# Fitting a nanobody to a thioesterase family protein

Charged and polar groups on a protein surface are well served by water, so a binder that covers them must replace the hydrogen bonds they lose while finding nonpolar surface to rest against. That is the problem posed by this site on a thioesterase family protein from Atopococcus tabaci.

Target sequence: MTTTSTLTFTVKETETAQSVGSGGLPVLSTPHMIAYMEHTAWKAVENELDDVQTTVGTAVDIKHLTSTDVGKEVELTATLTASSEKTLTFHVEARADGRLIGEGTHQRAVITVDRFLESVK

Starting nanobody (VHH): QVQLVESGGGLVQAGGSLRLSCAASGFTFSKSIMYWYRQAPGKEREWVAAIYRSGSLIEYADSVKGRFTISRDNAKNTVYLQMNSLKPEDTAVYYCYVDRYGDYWGQGTQVTVSA

All structures and outcomes here are computed, and none has been measured in an experiment. Numbering is sequential along each chain, with no antibody scheme. Mutations are always in the binder, whose binding loops are CDR1, CDR2 and CDR3. Each mutant is built on and compared with the reference, the best design so far, and only improvements carry forward.

## CDR3 and its neighbouring loops

Q: Is the Y52F and Y101R mutant worse at binding than the starting design?

A: Yes, it is predicted to be worse. CDR2 loses a hydroxyl and CDR3 trades a ring for a positive charge, but neither design docks reliably, so contacts cannot explain the result.

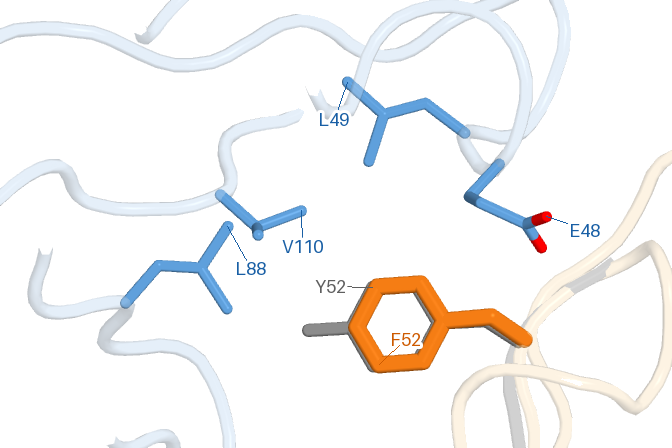
Y52F near target E48, L49, L88 and V110, with the old side chain gray, the new one orange and target residues blue. In every panel, a dashed line is a polar contact in that particular model; the discussion ignores those that don't recur across predictions.

Q: Would D99Y strengthen the binder's grip?

A: Yes, it strengthens predicted binding and becomes the reference. The previously unsettled binder now rests this CDR3 tyrosine against target V52, T112, D114 and R115, with a hydrogen bond to D114. A broad ring with a polar tip plausibly suits this mixed patch.

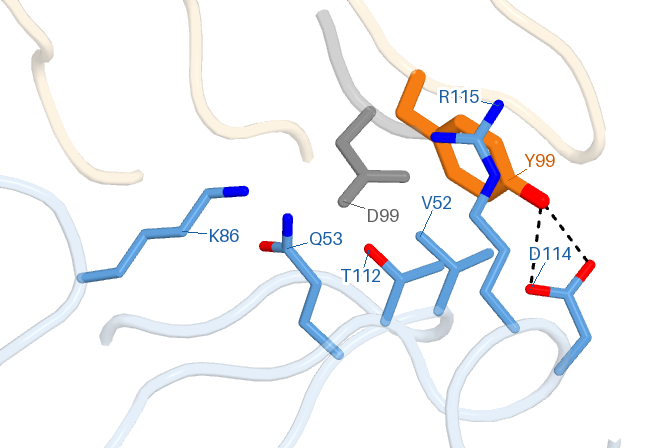
D99Y among target V52, T112, D114 and R115.

Q: Can you tell whether D103V damages the interface?

A: Yes, predicted binding suffers greatly. D103 in CDR3 forms a salt bridge with target R115, which valine cannot do, and the mutant has no dependable placement. The charge pair probably helps anchor the loop.

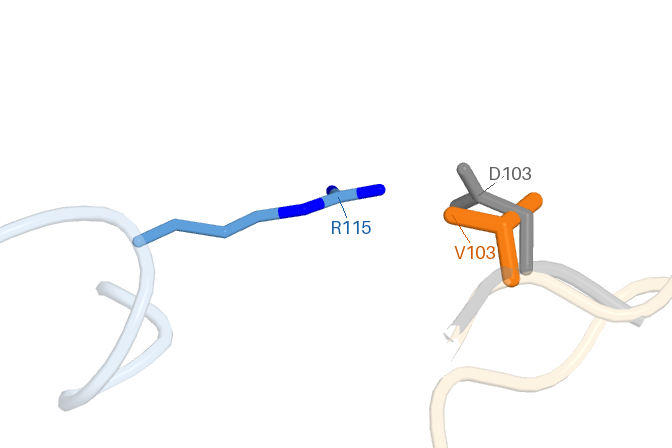
D103V beside target R115.

Q: Is Y35P affinity-enhancing, affinity-reducing or neutral?

A: About neutral in the prediction, so the reference stays. Y35 in CDR1 only grazes target Q53, and proline makes no lasting contact, while binder E59 gains contact with target E85. There seems to be little to lose here in this reference.

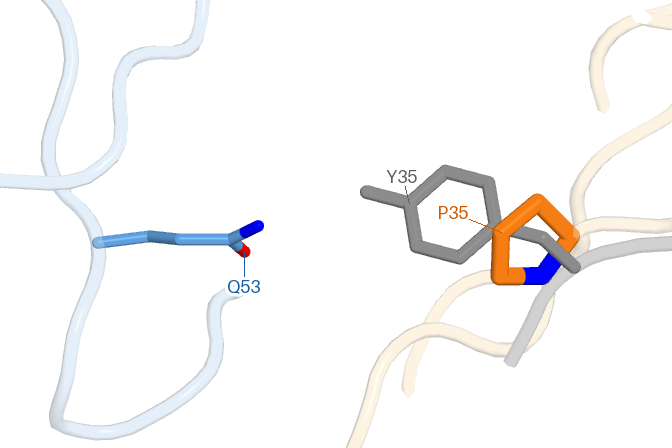
Y35P beside target Q53.

Q: Does Y99N weaken binding?

A: Yes, predicted binding falls sharply, and the binder's position becomes uncertain. Asparagine can form hydrogen bonds, but presumably cannot replace the ring spanning target V52, T112, D114 and R115.

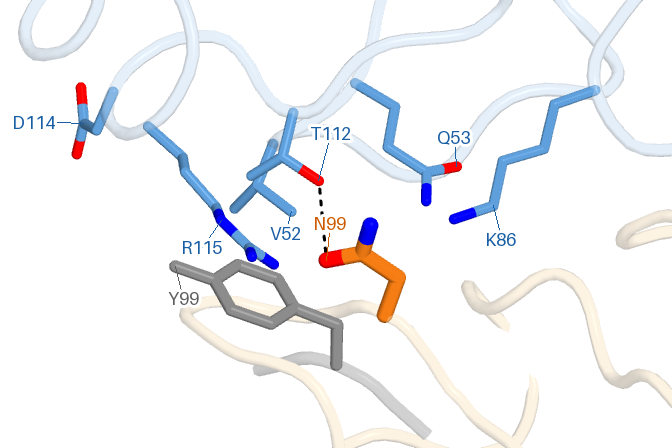
Y99N among target V52, T112, D114 and R115.

## In and around CDR2

Q: Is the I33T and E59D mutant worse at binding than the reference?

A: No, it is predicted to be far better and becomes the reference. In CDR1, I33 leans on target Q53, whereas T33 hydrogen-bonds to it and, through its own backbone, to target D50.

In CDR2, E59 touches target S83 and S84 and bonds to the target backbone at K86. The shorter D59 touches target S84 and E85 and bonds to the backbone at E85 and K86. Binder R53 loses its bond to target L49, binder L57 leaves target L80, and binder D62 nears the like-charged target E85. Better polar pairing may outweigh these costs, though neither mutation can take the credit alone.

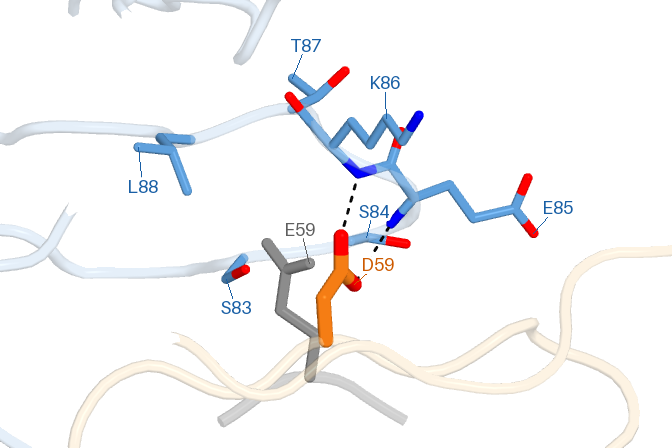
E59D beside target S83, S84, E85 and K86.

Q: Would S54D strengthen the grip?

A: No, it weakens the modelled grip. S54 in CDR2 hydrogen-bonds to target E48, while aspartate puts a negative charge beside that acid. Repulsion probably outweighs gains elsewhere, such as binder L57 meeting target L88.

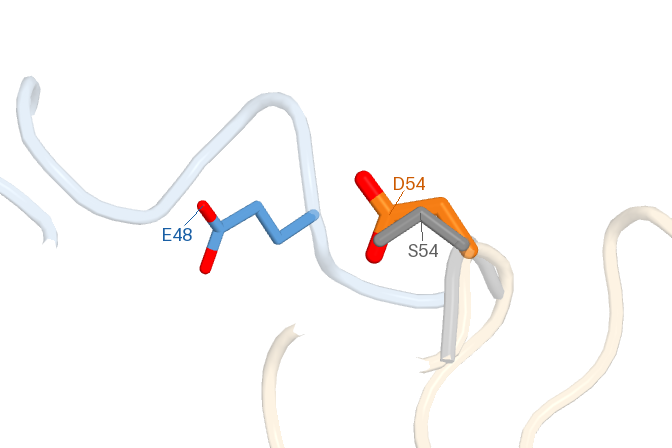
S54D beside target E48.

Q: Can you tell whether R53K damages the interface?

A: No damage is predicted: binding likely benefits, and this mutant becomes the reference. Lysine keeps arginine's packing against target E48 and L49 and its backbone pairing with E48. It adds hydrogen bonds to the target backbone at N47 and L49, and the binder backbone at K53, G55 and S56 gains bonds to target E48. The slimmer side chain may let CDR2 settle around that acid.

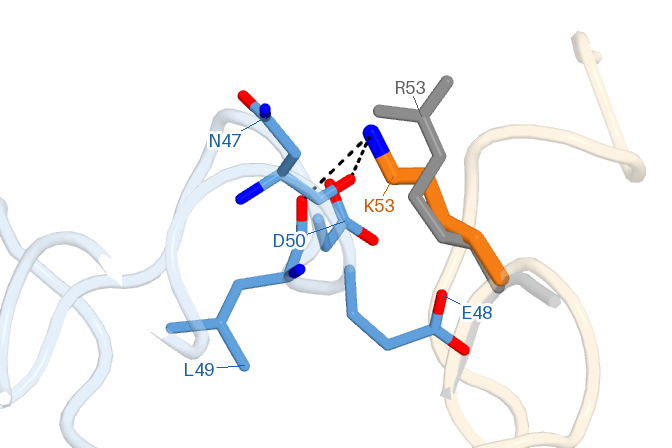
R53K beside target N47, E48, L49 and D50.

Q: Is T33Y with Y52F affinity-enhancing, affinity-reducing or neutral?

A: Strongly affinity-reducing in the prediction, with no reliable docking. In the reference, binder T33 bonds to target D50 and Q53, and binder Y52 lies against target E48, L49 and V110. Crowding at 33, the missing hydroxyl at 52, or both could be responsible.

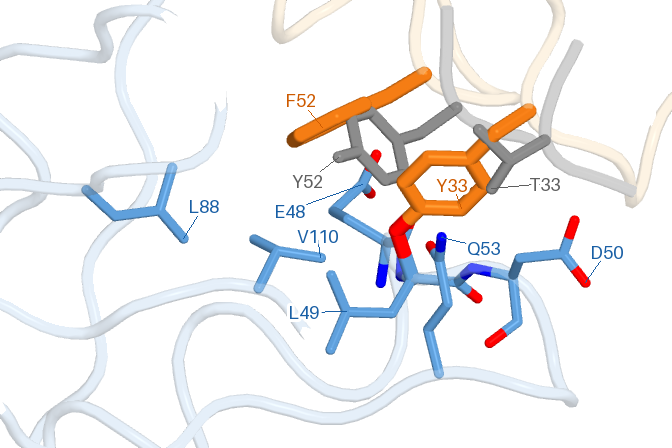
T33Y and Y52F near target E48, L49, D50, Q53 and V110.

Q: Does S32A with Y35W weaken binding?

A: Yes, predicted binding is far weaker. In CDR1, residue 32 only brushes target D50 either way. Y35, which now hydrogen-bonds to target Q53, becomes a tryptophan lying against target K86. Binder Y52, K53 and S54 lose contacts with target E48, suggesting that this pair of mutations displaces CDR2.

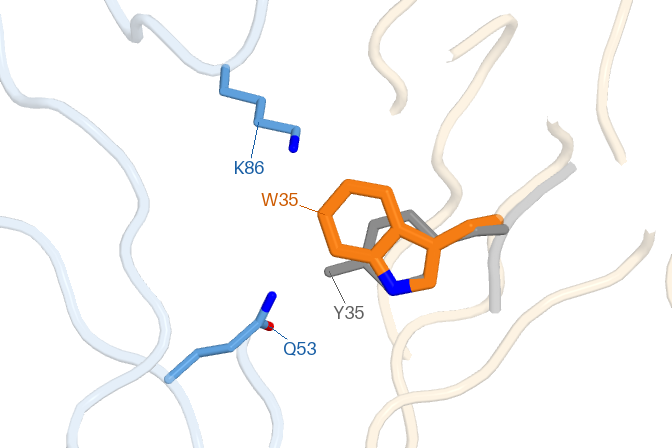
Y35W near target Q53 and K86.

Q: Is the D59E and Y99D mutant worse at binding than the reference?

A: Yes, it is predicted to be far worse. E59 bonds to target S83 in place of the target backbone at E85 and K86. D99 trades the ring's packing for salt bridges with target K86 and R115 and a hydrogen bond to target T112. Meanwhile, binder K53, S54 and G55 lose backbone bonds to target E48. The new charge pairs apparently cannot repay the combined losses.

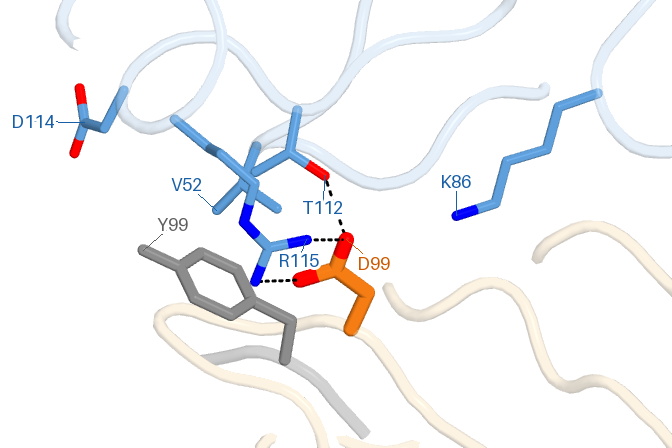
Y99D among target V52, K86, T112, D114 and R115.

## Around CDR1 position 33

Q: Would T33Q strengthen the grip?

A: No, it greatly weakens the predicted grip. T33 bonds to target D50 and Q53, but with glutamine the binder finds no convincing placement. The longer side chain may overshoot its partner.

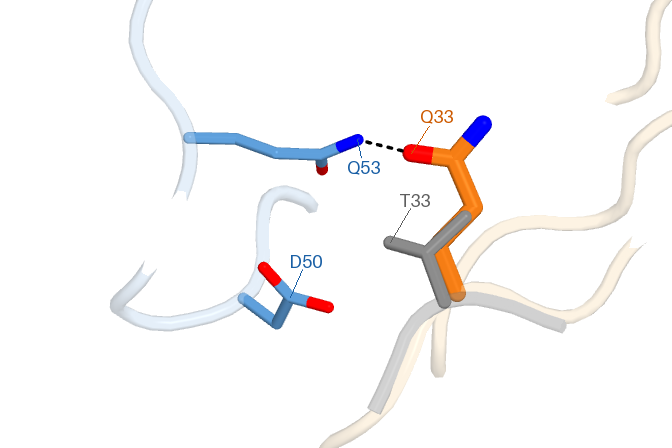
T33Q beside target D50 and Q53.

Q: Can you tell whether T33N damages the interface?

A: Yes, modelled binding suffers badly, and docking is again uncertain. Even a shorter amide fails to replace threonine beside target D50 and Q53, so threonine's branched shape or hydroxyl position probably matters.

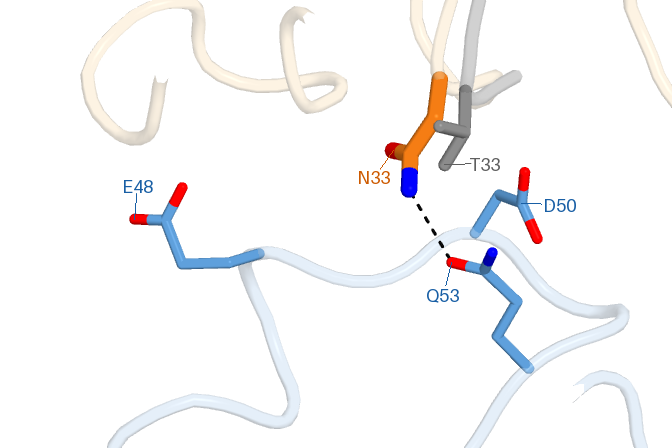
T33N near target E48, D50 and Q53.

Q: Is T33K with Y99R affinity-enhancing, affinity-reducing or neutral?

A: Strongly affinity-reducing in the prediction, leaving no trustworthy arrangement. Positive charges might seem suited to target D50 and D114, but they replace both threonine's hydroxyl and tyrosine's ring. This mutant cannot separate those costs.

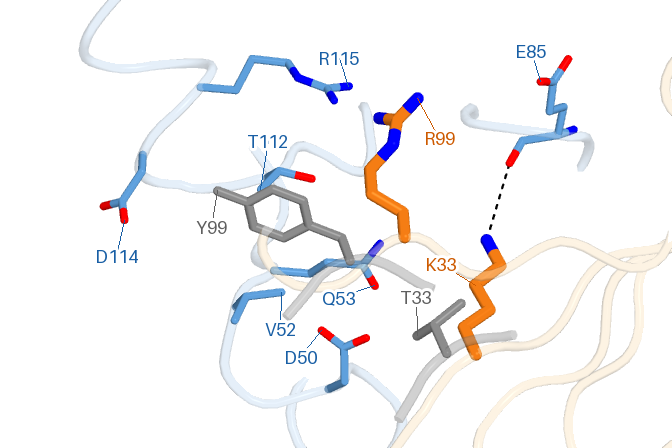
T33K and Y99R near target D50, Q53, D114 and R115.

## Tyrosines in CDR2 and CDR3

Q: Does Y52M weaken binding?

A: Yes, computed binding drops steeply. Methionine keeps tyrosine's contact with target L49 and V110 but not E48, and binder K53 and S54 lose backbone bonds to that acid. The ring may brace CDR2 against it.

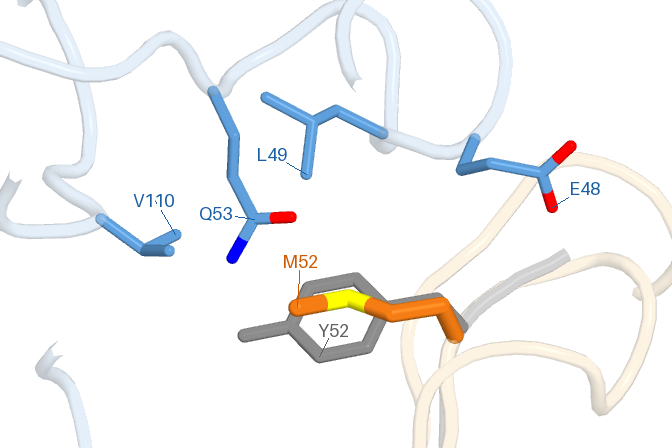
Y52M near target E48, L49, Q53 and V110.

Q: Is the Y97H mutant worse at binding than the reference?

A: No, it is predicted to be about equivalent, and the reference stays. Y97 in CDR3 only skims target R115 and histidine makes no persistent contact, suggesting a peripheral position.

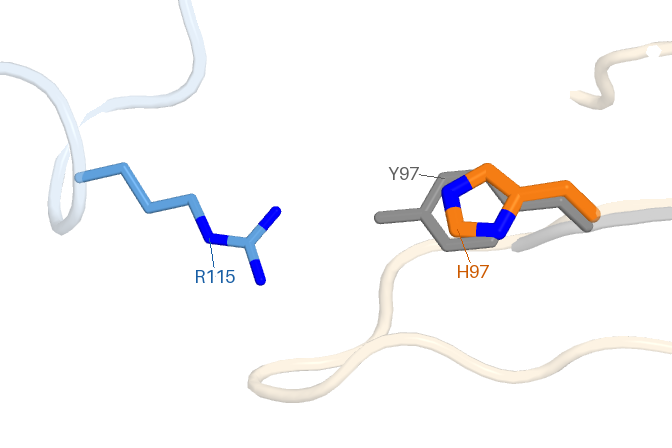
Y97H beside target R115.

Q: Would Y99R alone strengthen the grip?

A: No, the predicted grip is far weaker, with no settled docking. Arginine could in principle pair with target D114, but it may fit poorly against target V52 and T112 where the ring sits, and be repelled by target R115.

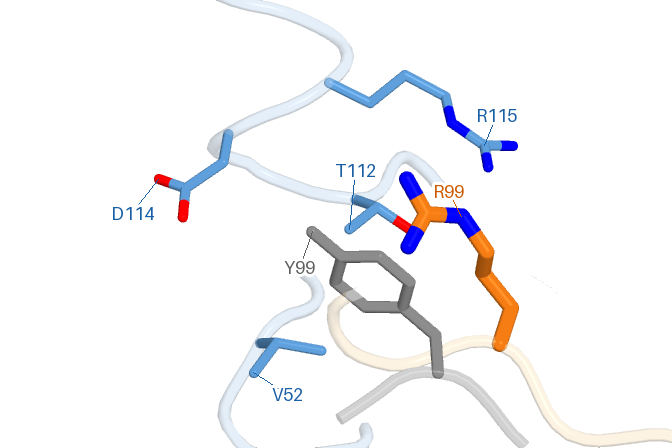
Y99R among target V52, T112, D114 and R115.

## The whole interface

The best design carries I33T, R53K, E59D and D99Y. It is predicted to bind far better than the start, with moderate confidence in its modelled interface.

Final sequence: QVQLVESGGGLVQAGGSLRLSCAASGFTFSKSTMYWYRQAPGKEREWVAAIYKSGSLIDYADSVKGRFTISRDNAKNTVYLQMNSLKPEDTAVYYCYVYRYGDYWGQGTQVTVSA

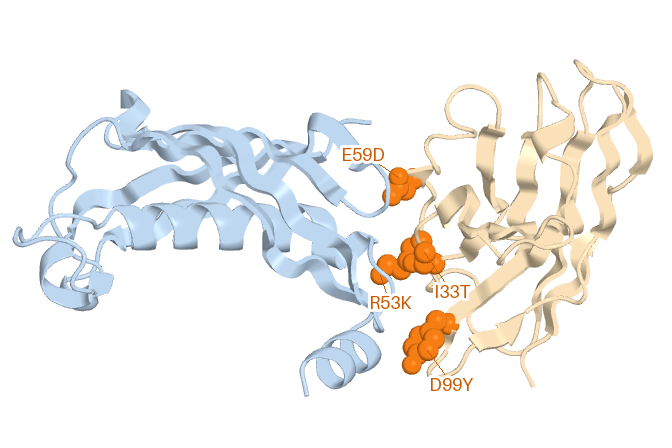
The final complex, with the target pale blue, the binder pale orange and side chains that differ from the start as orange spheres.

The predictions favor a CDR2 that surrounds target E48 with backbone hydrogen bonds from binder residues 53 to 56, supported by tyrosine at 52, lysine at 53 and serine at 54. They also favor threonine at 33, facing target D50 and Q53, together with a short acid at 59 against the target backbone at E85 and K86. In CDR3, they favor tyrosine at 99 across target V52, T112, D114 and R115, and an acid at 103 paired with target R115. Binder R100 also forms salt bridges with target D50 and D51, though no mutant tests it.

The predictions argue against a negative charge beside target E48, amides or long side chains at binder position 33, and giving up the rings at binder positions 52 and 99. On this charged surface, they favor close fit and well-placed hydrogen bonds over simply adding opposite charges.